Target: preprotein translocase G from Aeromonas.

Target sequence: MTITEQCIALAHHFRLGLHVESALLLPSVVEQALQALPPEQHRDAVTIVSALLACQERHDWLGLADWLAVEFATLLATLNNCSE

Starting minibinder: MLEILVDAMVRKIVNSANSKKELAAVVISQARQVPAAKEILEKVEKEGGKMSREELIKNLRRVFELMFSKVFPQ

A model of the two together, with the target as the first chain:
Amino acid sequence: MTITEQCIALAHHFRLGLHVESALLLPSVVEQALQALPPEQHRDAVTIVSALLACQERHDWLGLADWLAVEFATLLATLNNCSE
Amino acid sequence: MLEILVDAMVRKIVNSANSKKELAAVVISQARQVPAAKEILEKVEKEGGKMSREELIKNLRRVFELMFSKVFPQ
Repeated sequence: MTITEQCIALAHHFRLGLHVESALLLPSVVEQALQALPPEQHRDAVTIVSALLACQERHDWLGLADWLAVEFATLLATLNNCSE
Repeated sequence: MLEILVDAMVRKIVNSANSKKELAAVVISQARQVPAAKEILEKVEKEGGKMSREELIKNLRRVFELMFSKVFPQ
């Protein structure tokens, strides 16, 4: 399972209300995503992570899921378009 | 950038945890995912009930610092 697929699955779990279990996995998913991204994208990635953590603090689980599935997954999708 | 990310994650968990027992369980859960944090995992598993909330927060911060250390090279 790719890190992009993991982000989408995690977002789905947040939408289903499984936010306790999903919150425990979120730091590891974030770490793996940052590890996979080139350094020039780390600032954009940290911005997205900060936004989803802010959603978590205010219990906006649907907003958190959108940041994961849309913004973060879109950033990670650039890895699949690399010609390496 | 490491410090900012770690501080945000620690704050989130501290604000969500309603008890020392819950906080210790989170520290254990996170430390299990980080091989470099094995000593912290063993300490909290063994002594977590005797640790203060402040000690648990300090251990949680260290777990996250180890988790993200490879992402932000020196």

All structures and binding outcomes described here were computed, not measured.

## Candidate 1: N15S

The predicted consequence of N15S was preserved binding. On binder helix 1, N15 had no steady partner and serine only grazed target E57, so there was apparently little to lose. The starting sequence remained the working design.

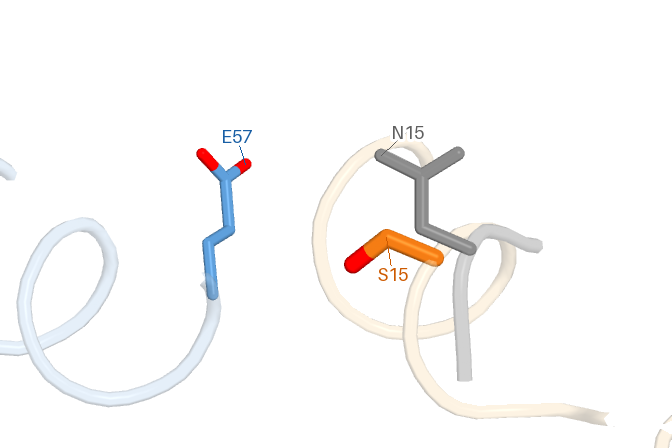
N15S beside target E57, with the old side chain gray, the new one orange and the target blue. Each close-up shows one of several predicted models, with close polar atoms joined by dashes; the text goes by what most predictions agree on, which may be fewer bonds.

## Candidate 2: R11H+M67N

The R11H+M67N variant was predicted to bind worse and was dropped. Binder R11 had only brushed target E57, while M67, on helix 4, had rested against target P27 and E31. Losing that packing to a short polar side chain is a plausible cause, but there was no reliable pose, and neither swap was tested alone.

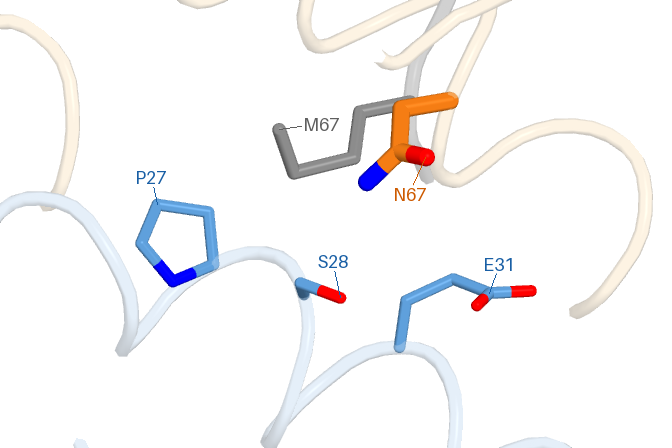
M67N with target P27, S28 and E31.

## Candidate 3: M67L

For the binder carrying M67L, modelled association was on par with the working design. Leucine covered target P27 and E31 as methionine had, suggesting that a similarly sized aliphatic side chain suffices. M67 stayed.

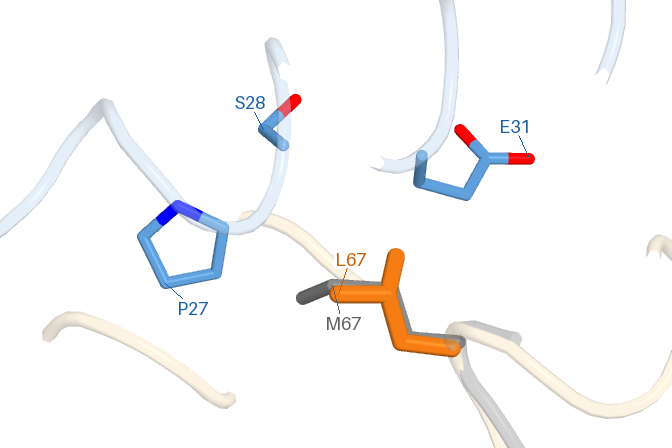
M67L with target P27, S28 and E31.

## Candidate 4: N15D+Q30R

Carrying N15D+Q30R, the binder formed a far weaker predicted interaction and could not be placed with confidence. Q30, on binder helix 2, had hydrogen-bonded to the backbone of target L24. Arginine may be too long to reproduce that bond, and aspartate at 15 may repel target E57; either could explain the loss. Neither was kept.

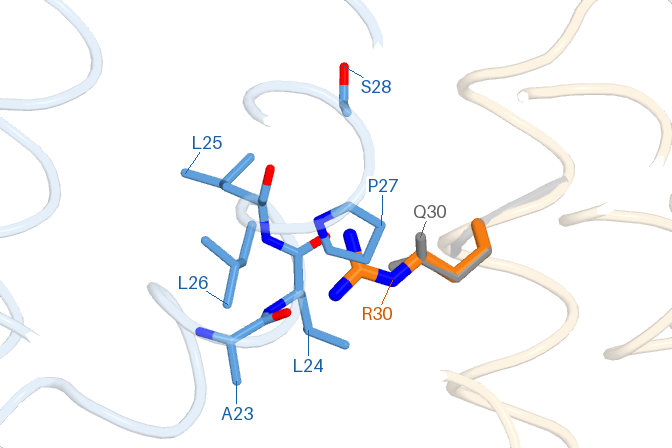
Q30R laid onto the earlier pose, with target A23 through S28.

## Candidate 5: F68H

Against the target, F68H was computed to perform far worse and was discarded. F68, on binder helix 4, had lain across target V30, E31 and L34. No dependable pose emerged, but the smaller, more polar histidine ring presumably suits this largely hydrophobic patch poorly.

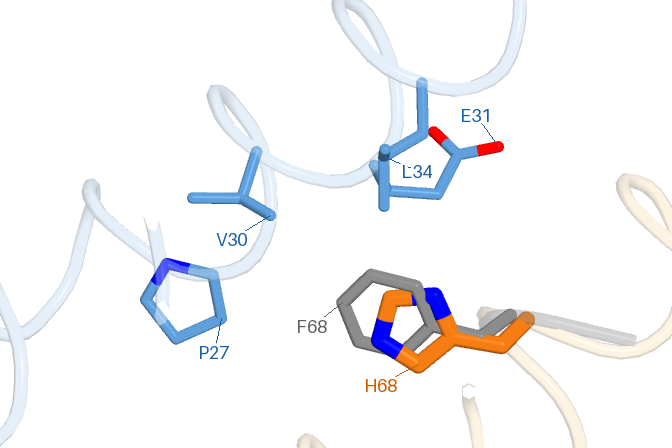
F68H laid onto the earlier pose, with target P27, V30, E31 and L34.

## Candidate 6: M67F

The predicted interaction suffered badly with M67F, which was set aside. Methionine and leucine had both fitted against target P27 and E31, yet phenylalanine gave no trustworthy pose. Hydrophobicity alone seems insufficient here, perhaps because a rigid ring needs too much room.

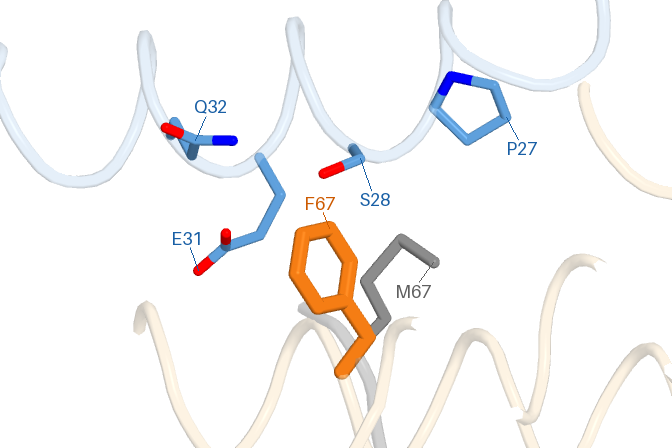
M67F laid onto the earlier pose, with target P27, S28, E31 and Q32.

## Candidate 7: V26I+F68M

The computed consequence of V26I+F68M was greatly weakened binding, and both swaps were dropped. V26, on binder helix 2, had no consistent contact, whereas F68 had covered target V30, E31 and L34. The variant's placement was uncertain, but after F68H, loss of the broad phenyl ring was the likelier explanation.

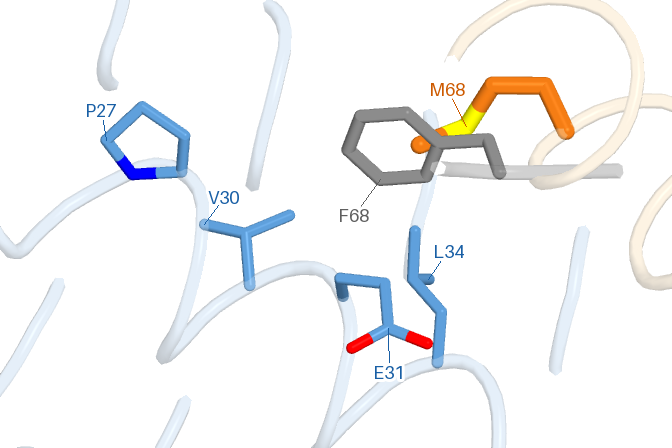
F68M with target P27, V30, E31 and L34.

## Candidate 8: R11Y+Q33Y

The R11Y+Q33Y variant was expected to bind about equally well and was not adopted. Binder position 11 still only skimmed target E57. On helix 2, Y33 traded glutamine's hydrogen bonds to target S28 and the L24 backbone for packing against target L25 and S28.

Elsewhere, binder K12 gained a salt bridge to target E57 but stopped packing against Q56, while binder S29 and V71 picked up target L24 and E31, respectively. Gains and losses may have cancelled.

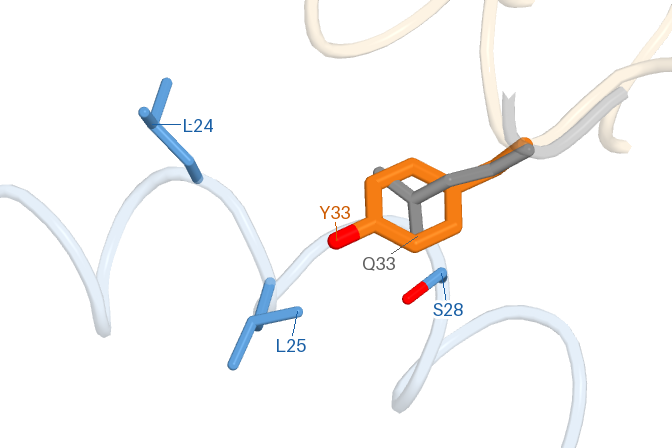
Q33Y with target L24, L25 and S28.

## Candidate 9: Q33S

With Q33S, predicted association was level with the working design. Serine lost both of glutamine's hydrogen bonds and scarcely reached target S28, so those bonds probably contributed little, as often happens where water can substitute. Q33 stayed.

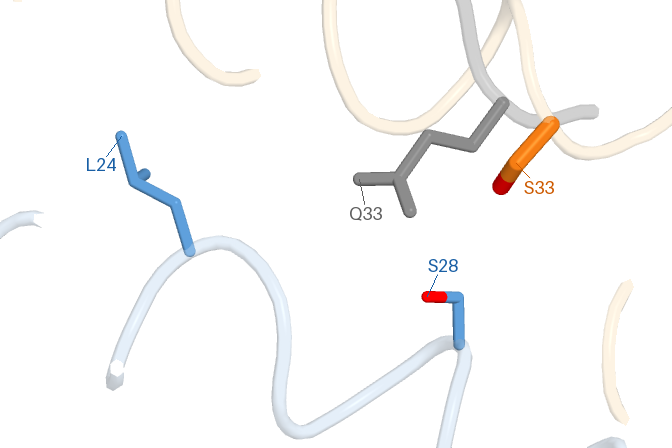
Q33S with target L24 and S28.

## Candidate 10: I28V

Carrying I28V, the binder matched the working design in modelled binding. Neither side chain at this helix 2 position engaged the target steadily, which likely explains why removing one carbon went unnoticed. I28 was retained.

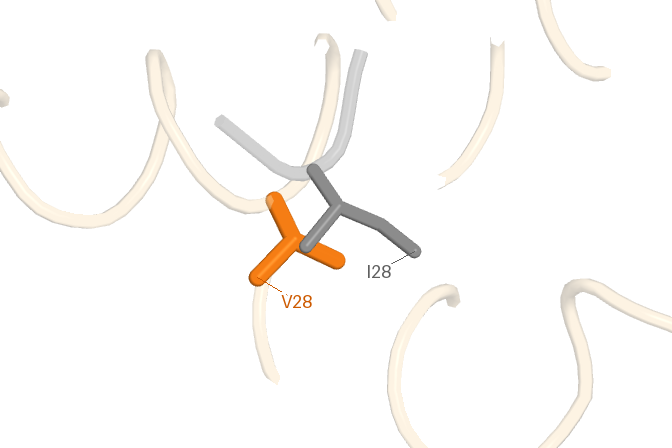
I28V, with no target residue close enough to draw.

## Candidate 11: K12A

Against the target, K12A was predicted to perform far better and became the working design. On binder helix 1, lysine had hydrogen-bonded to target Q56 and leaned against Q56 and E57. Alanine instead nestled against target L53 and Q56.

Binder N15, previously idle, now packed against and hydrogen-bonded to target E57, while its backbone bonded to target H59. The long lysine had probably held this stretch of helix away from the surface, costing more than its own contacts were worth.

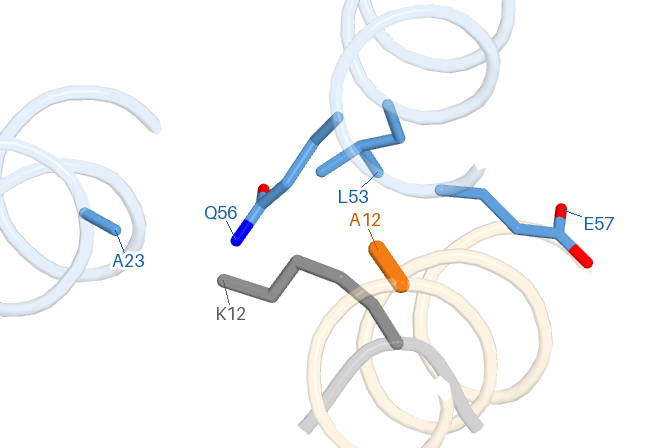
K12A with target A23, L53, Q56 and E57.

## Candidate 12: F64I

The computed interaction was essentially unaffected by F64I. F64, on binder helix 4, had touched target P27, while isoleucine made no lasting contact. Unlike the ring at 68, this one seemed dispensable, though the swap was not carried forward.

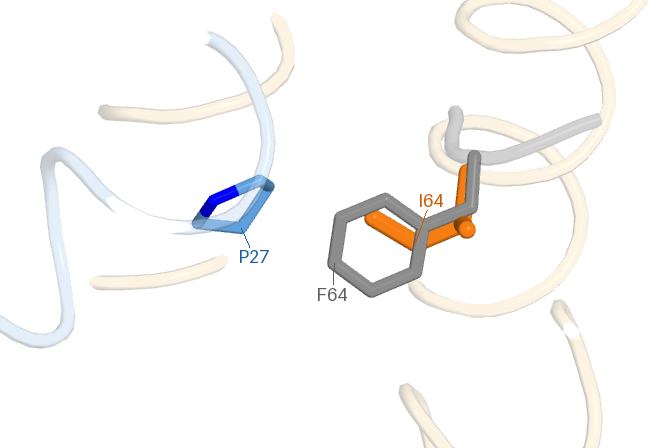
F64I with target P27.

## Candidate 13: N15S+S16L

The predicted consequence of N15S+S16L was strengthened binding, and both joined the working design. Binder S15 exchanged asparagine's hydrogen bond to target E57 for one to the Q56 backbone, keeping the E57 packing and the bond to H59. Binder S16 had merely brushed target Q56, H59 and W61, whereas leucine settled onto the nonpolar target residues A23 and L24.

The backbone of binder A12 also bonded to target Q56, and binder I13 replaced Q30 in packing against target P27. Leucine's hydrophobic contact is a tempting explanation, but N15S had been neutral only with K12 present, so the credit belongs to the pair.

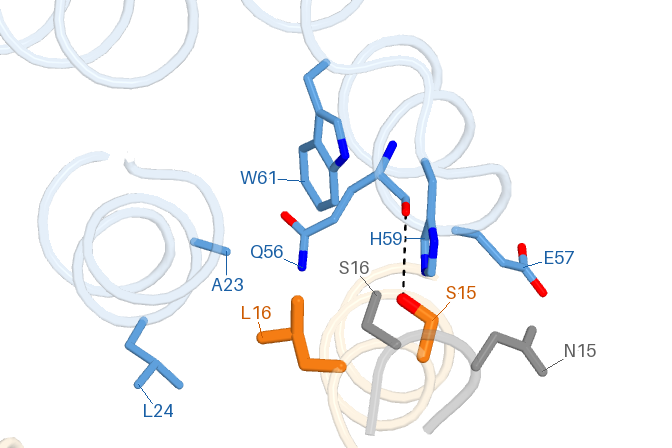
N15S+S16L with target A23, L24, Q56, E57, H59 and W61.

## Candidate 14: I13N

The I13N variant was modelled as binding better and became the working design. On binder helix 1, isoleucine had pressed against target P27, while asparagine only skirted target A23, L24, P27 and Q56. Its own contacts do not explain the gain. However, binder S29 now reached target L24 and binder Q30 regained target P27, so the swap may have let helix 2 seat better.

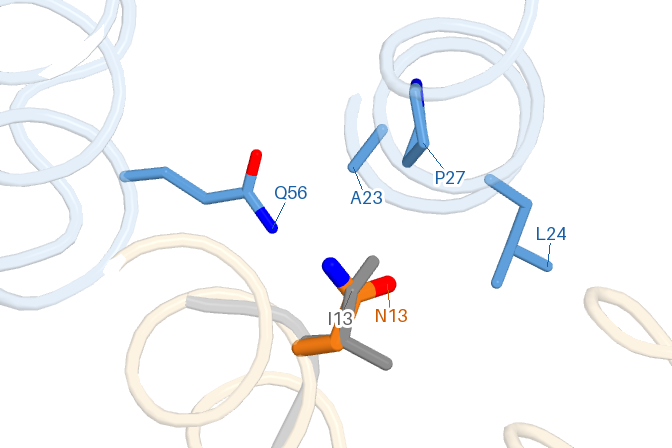
I13N with target A23, L24, P27 and Q56.

## Candidate 15: L5E+L16F

For the binder carrying L5E+L16F, predicted association was strongly disfavored, and the working design stood. On helix 1, E5 abandoned leucine's packing against target V49 for contact with V46 and a hydrogen bond to S50. Binder F16 kept target A23 but left L24 for Q56 and W61.

Binder M1 lost target H42, R43 and V46, and new contacts from binder S15 to target H59 and binder V71 to target E31 evidently did not compensate. A charge in a hydrophobic seat may have dislodged the binder's N-terminus, although the bulkier F16 could share the blame.

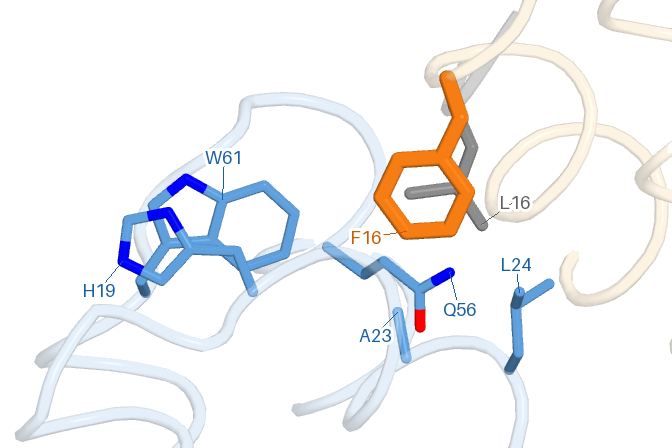
L16F with target H19, A23, L24, Q56 and W61.

## Candidate 16: V26I

Carrying V26I, the binder formed a computed interaction comparable to that of the working design, so valine stayed. By now binder V26 rested on target L24; isoleucine did too, while binder L16 lost that contact. This tolerance, albeit in a later background, further implicates F68M in candidate 7.

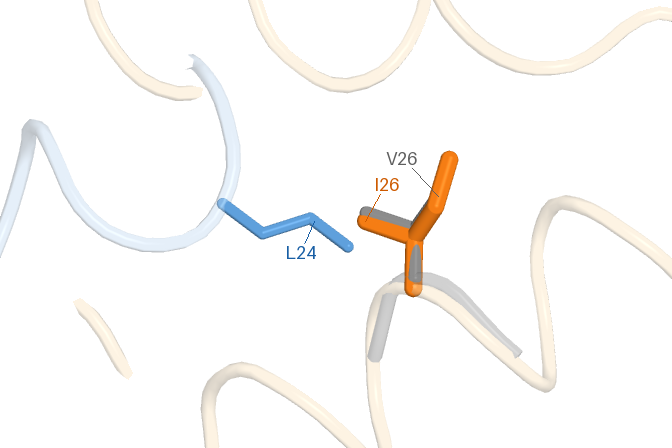
V26I with target L24.

## Candidate 17: I4E+L41Y+F72L

Against the target, I4E+L41Y+F72L was predicted to perform better, and all three swaps were kept. On binder helix 1, I4 had hardly reached target V46 and S50, whereas glutamate packed against V46 and formed a salt bridge with target R43. Position 41, on binder helix 3, had no steady contact before or after.

In the binder's C-terminal loop, L72 preserved phenylalanine's contacts with target L34 and H42, and binder F68 additionally reached target P27. The salt bridge is a plausible contributor, but no swap was isolated.

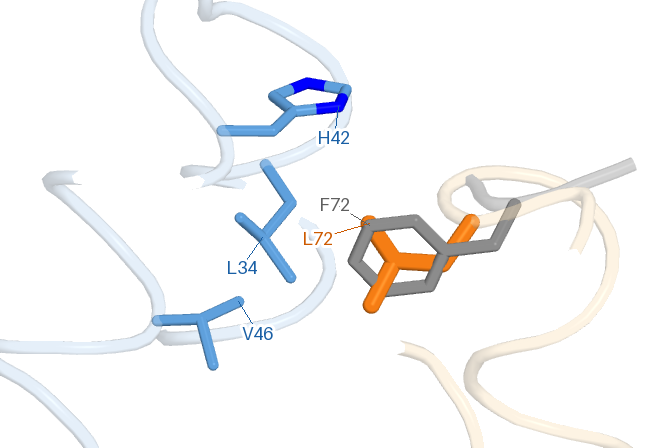
F72L with target L34, H42 and V46.

## The final design

Candidate 17 was the best overall, with a confidently modelled interface and far better predicted binding than the start. It carried I4E+K12A+I13N+N15S+S16L+L41Y+F72L.

Final sequence: MLEELVDAMVRANVSLANSKKELAAVVISQARQVPAAKEIYEKVEKEGGKMSREELIKNLRRVFELMFSKVLPQ

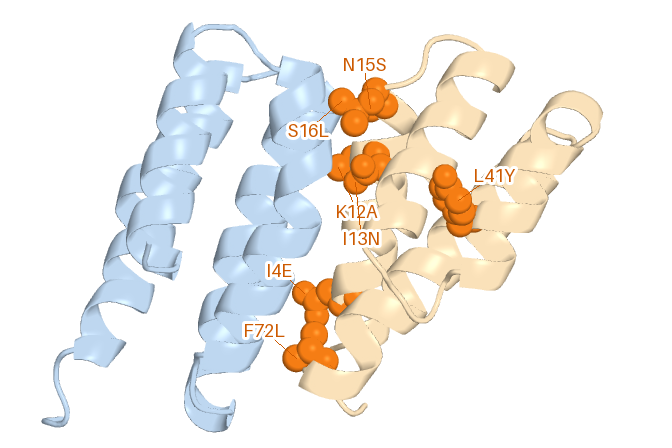
The final complex, with the target pale blue, the binder pale orange and side chains that differ from the start as orange spheres.

## What this target wants

The predictions favor hydrophobic packing from binder helices 1 and 4: L5 on target V49, M9 on target P27, V30 and L53, and F68 across target P27, V30, E31 and L34. Binder position 67 suits methionine or leucine. On helix 2, Q30 supplies a hydrogen bond to the target L24 backbone, while binder positions 28, 33 and 64 tolerated the swaps tried.

Along binder helix 1, the clearest preference is for a small alanine at 12, against target L53 and Q56, followed by asparagine over isoleucine at 13. Serine at 15, leucine at 16 beside target A23 and L24, and glutamate at 4 opposite target R43 were favored within combinations.

The predictions disfavor lysine at binder position 12, phenylalanine at 67, and histidine or probably methionine at 68. Asparagine at 67, aspartate at 15, arginine at 30, glutamate at 5 and phenylalanine at 16 also warrant caution, though each appeared only alongside another swap.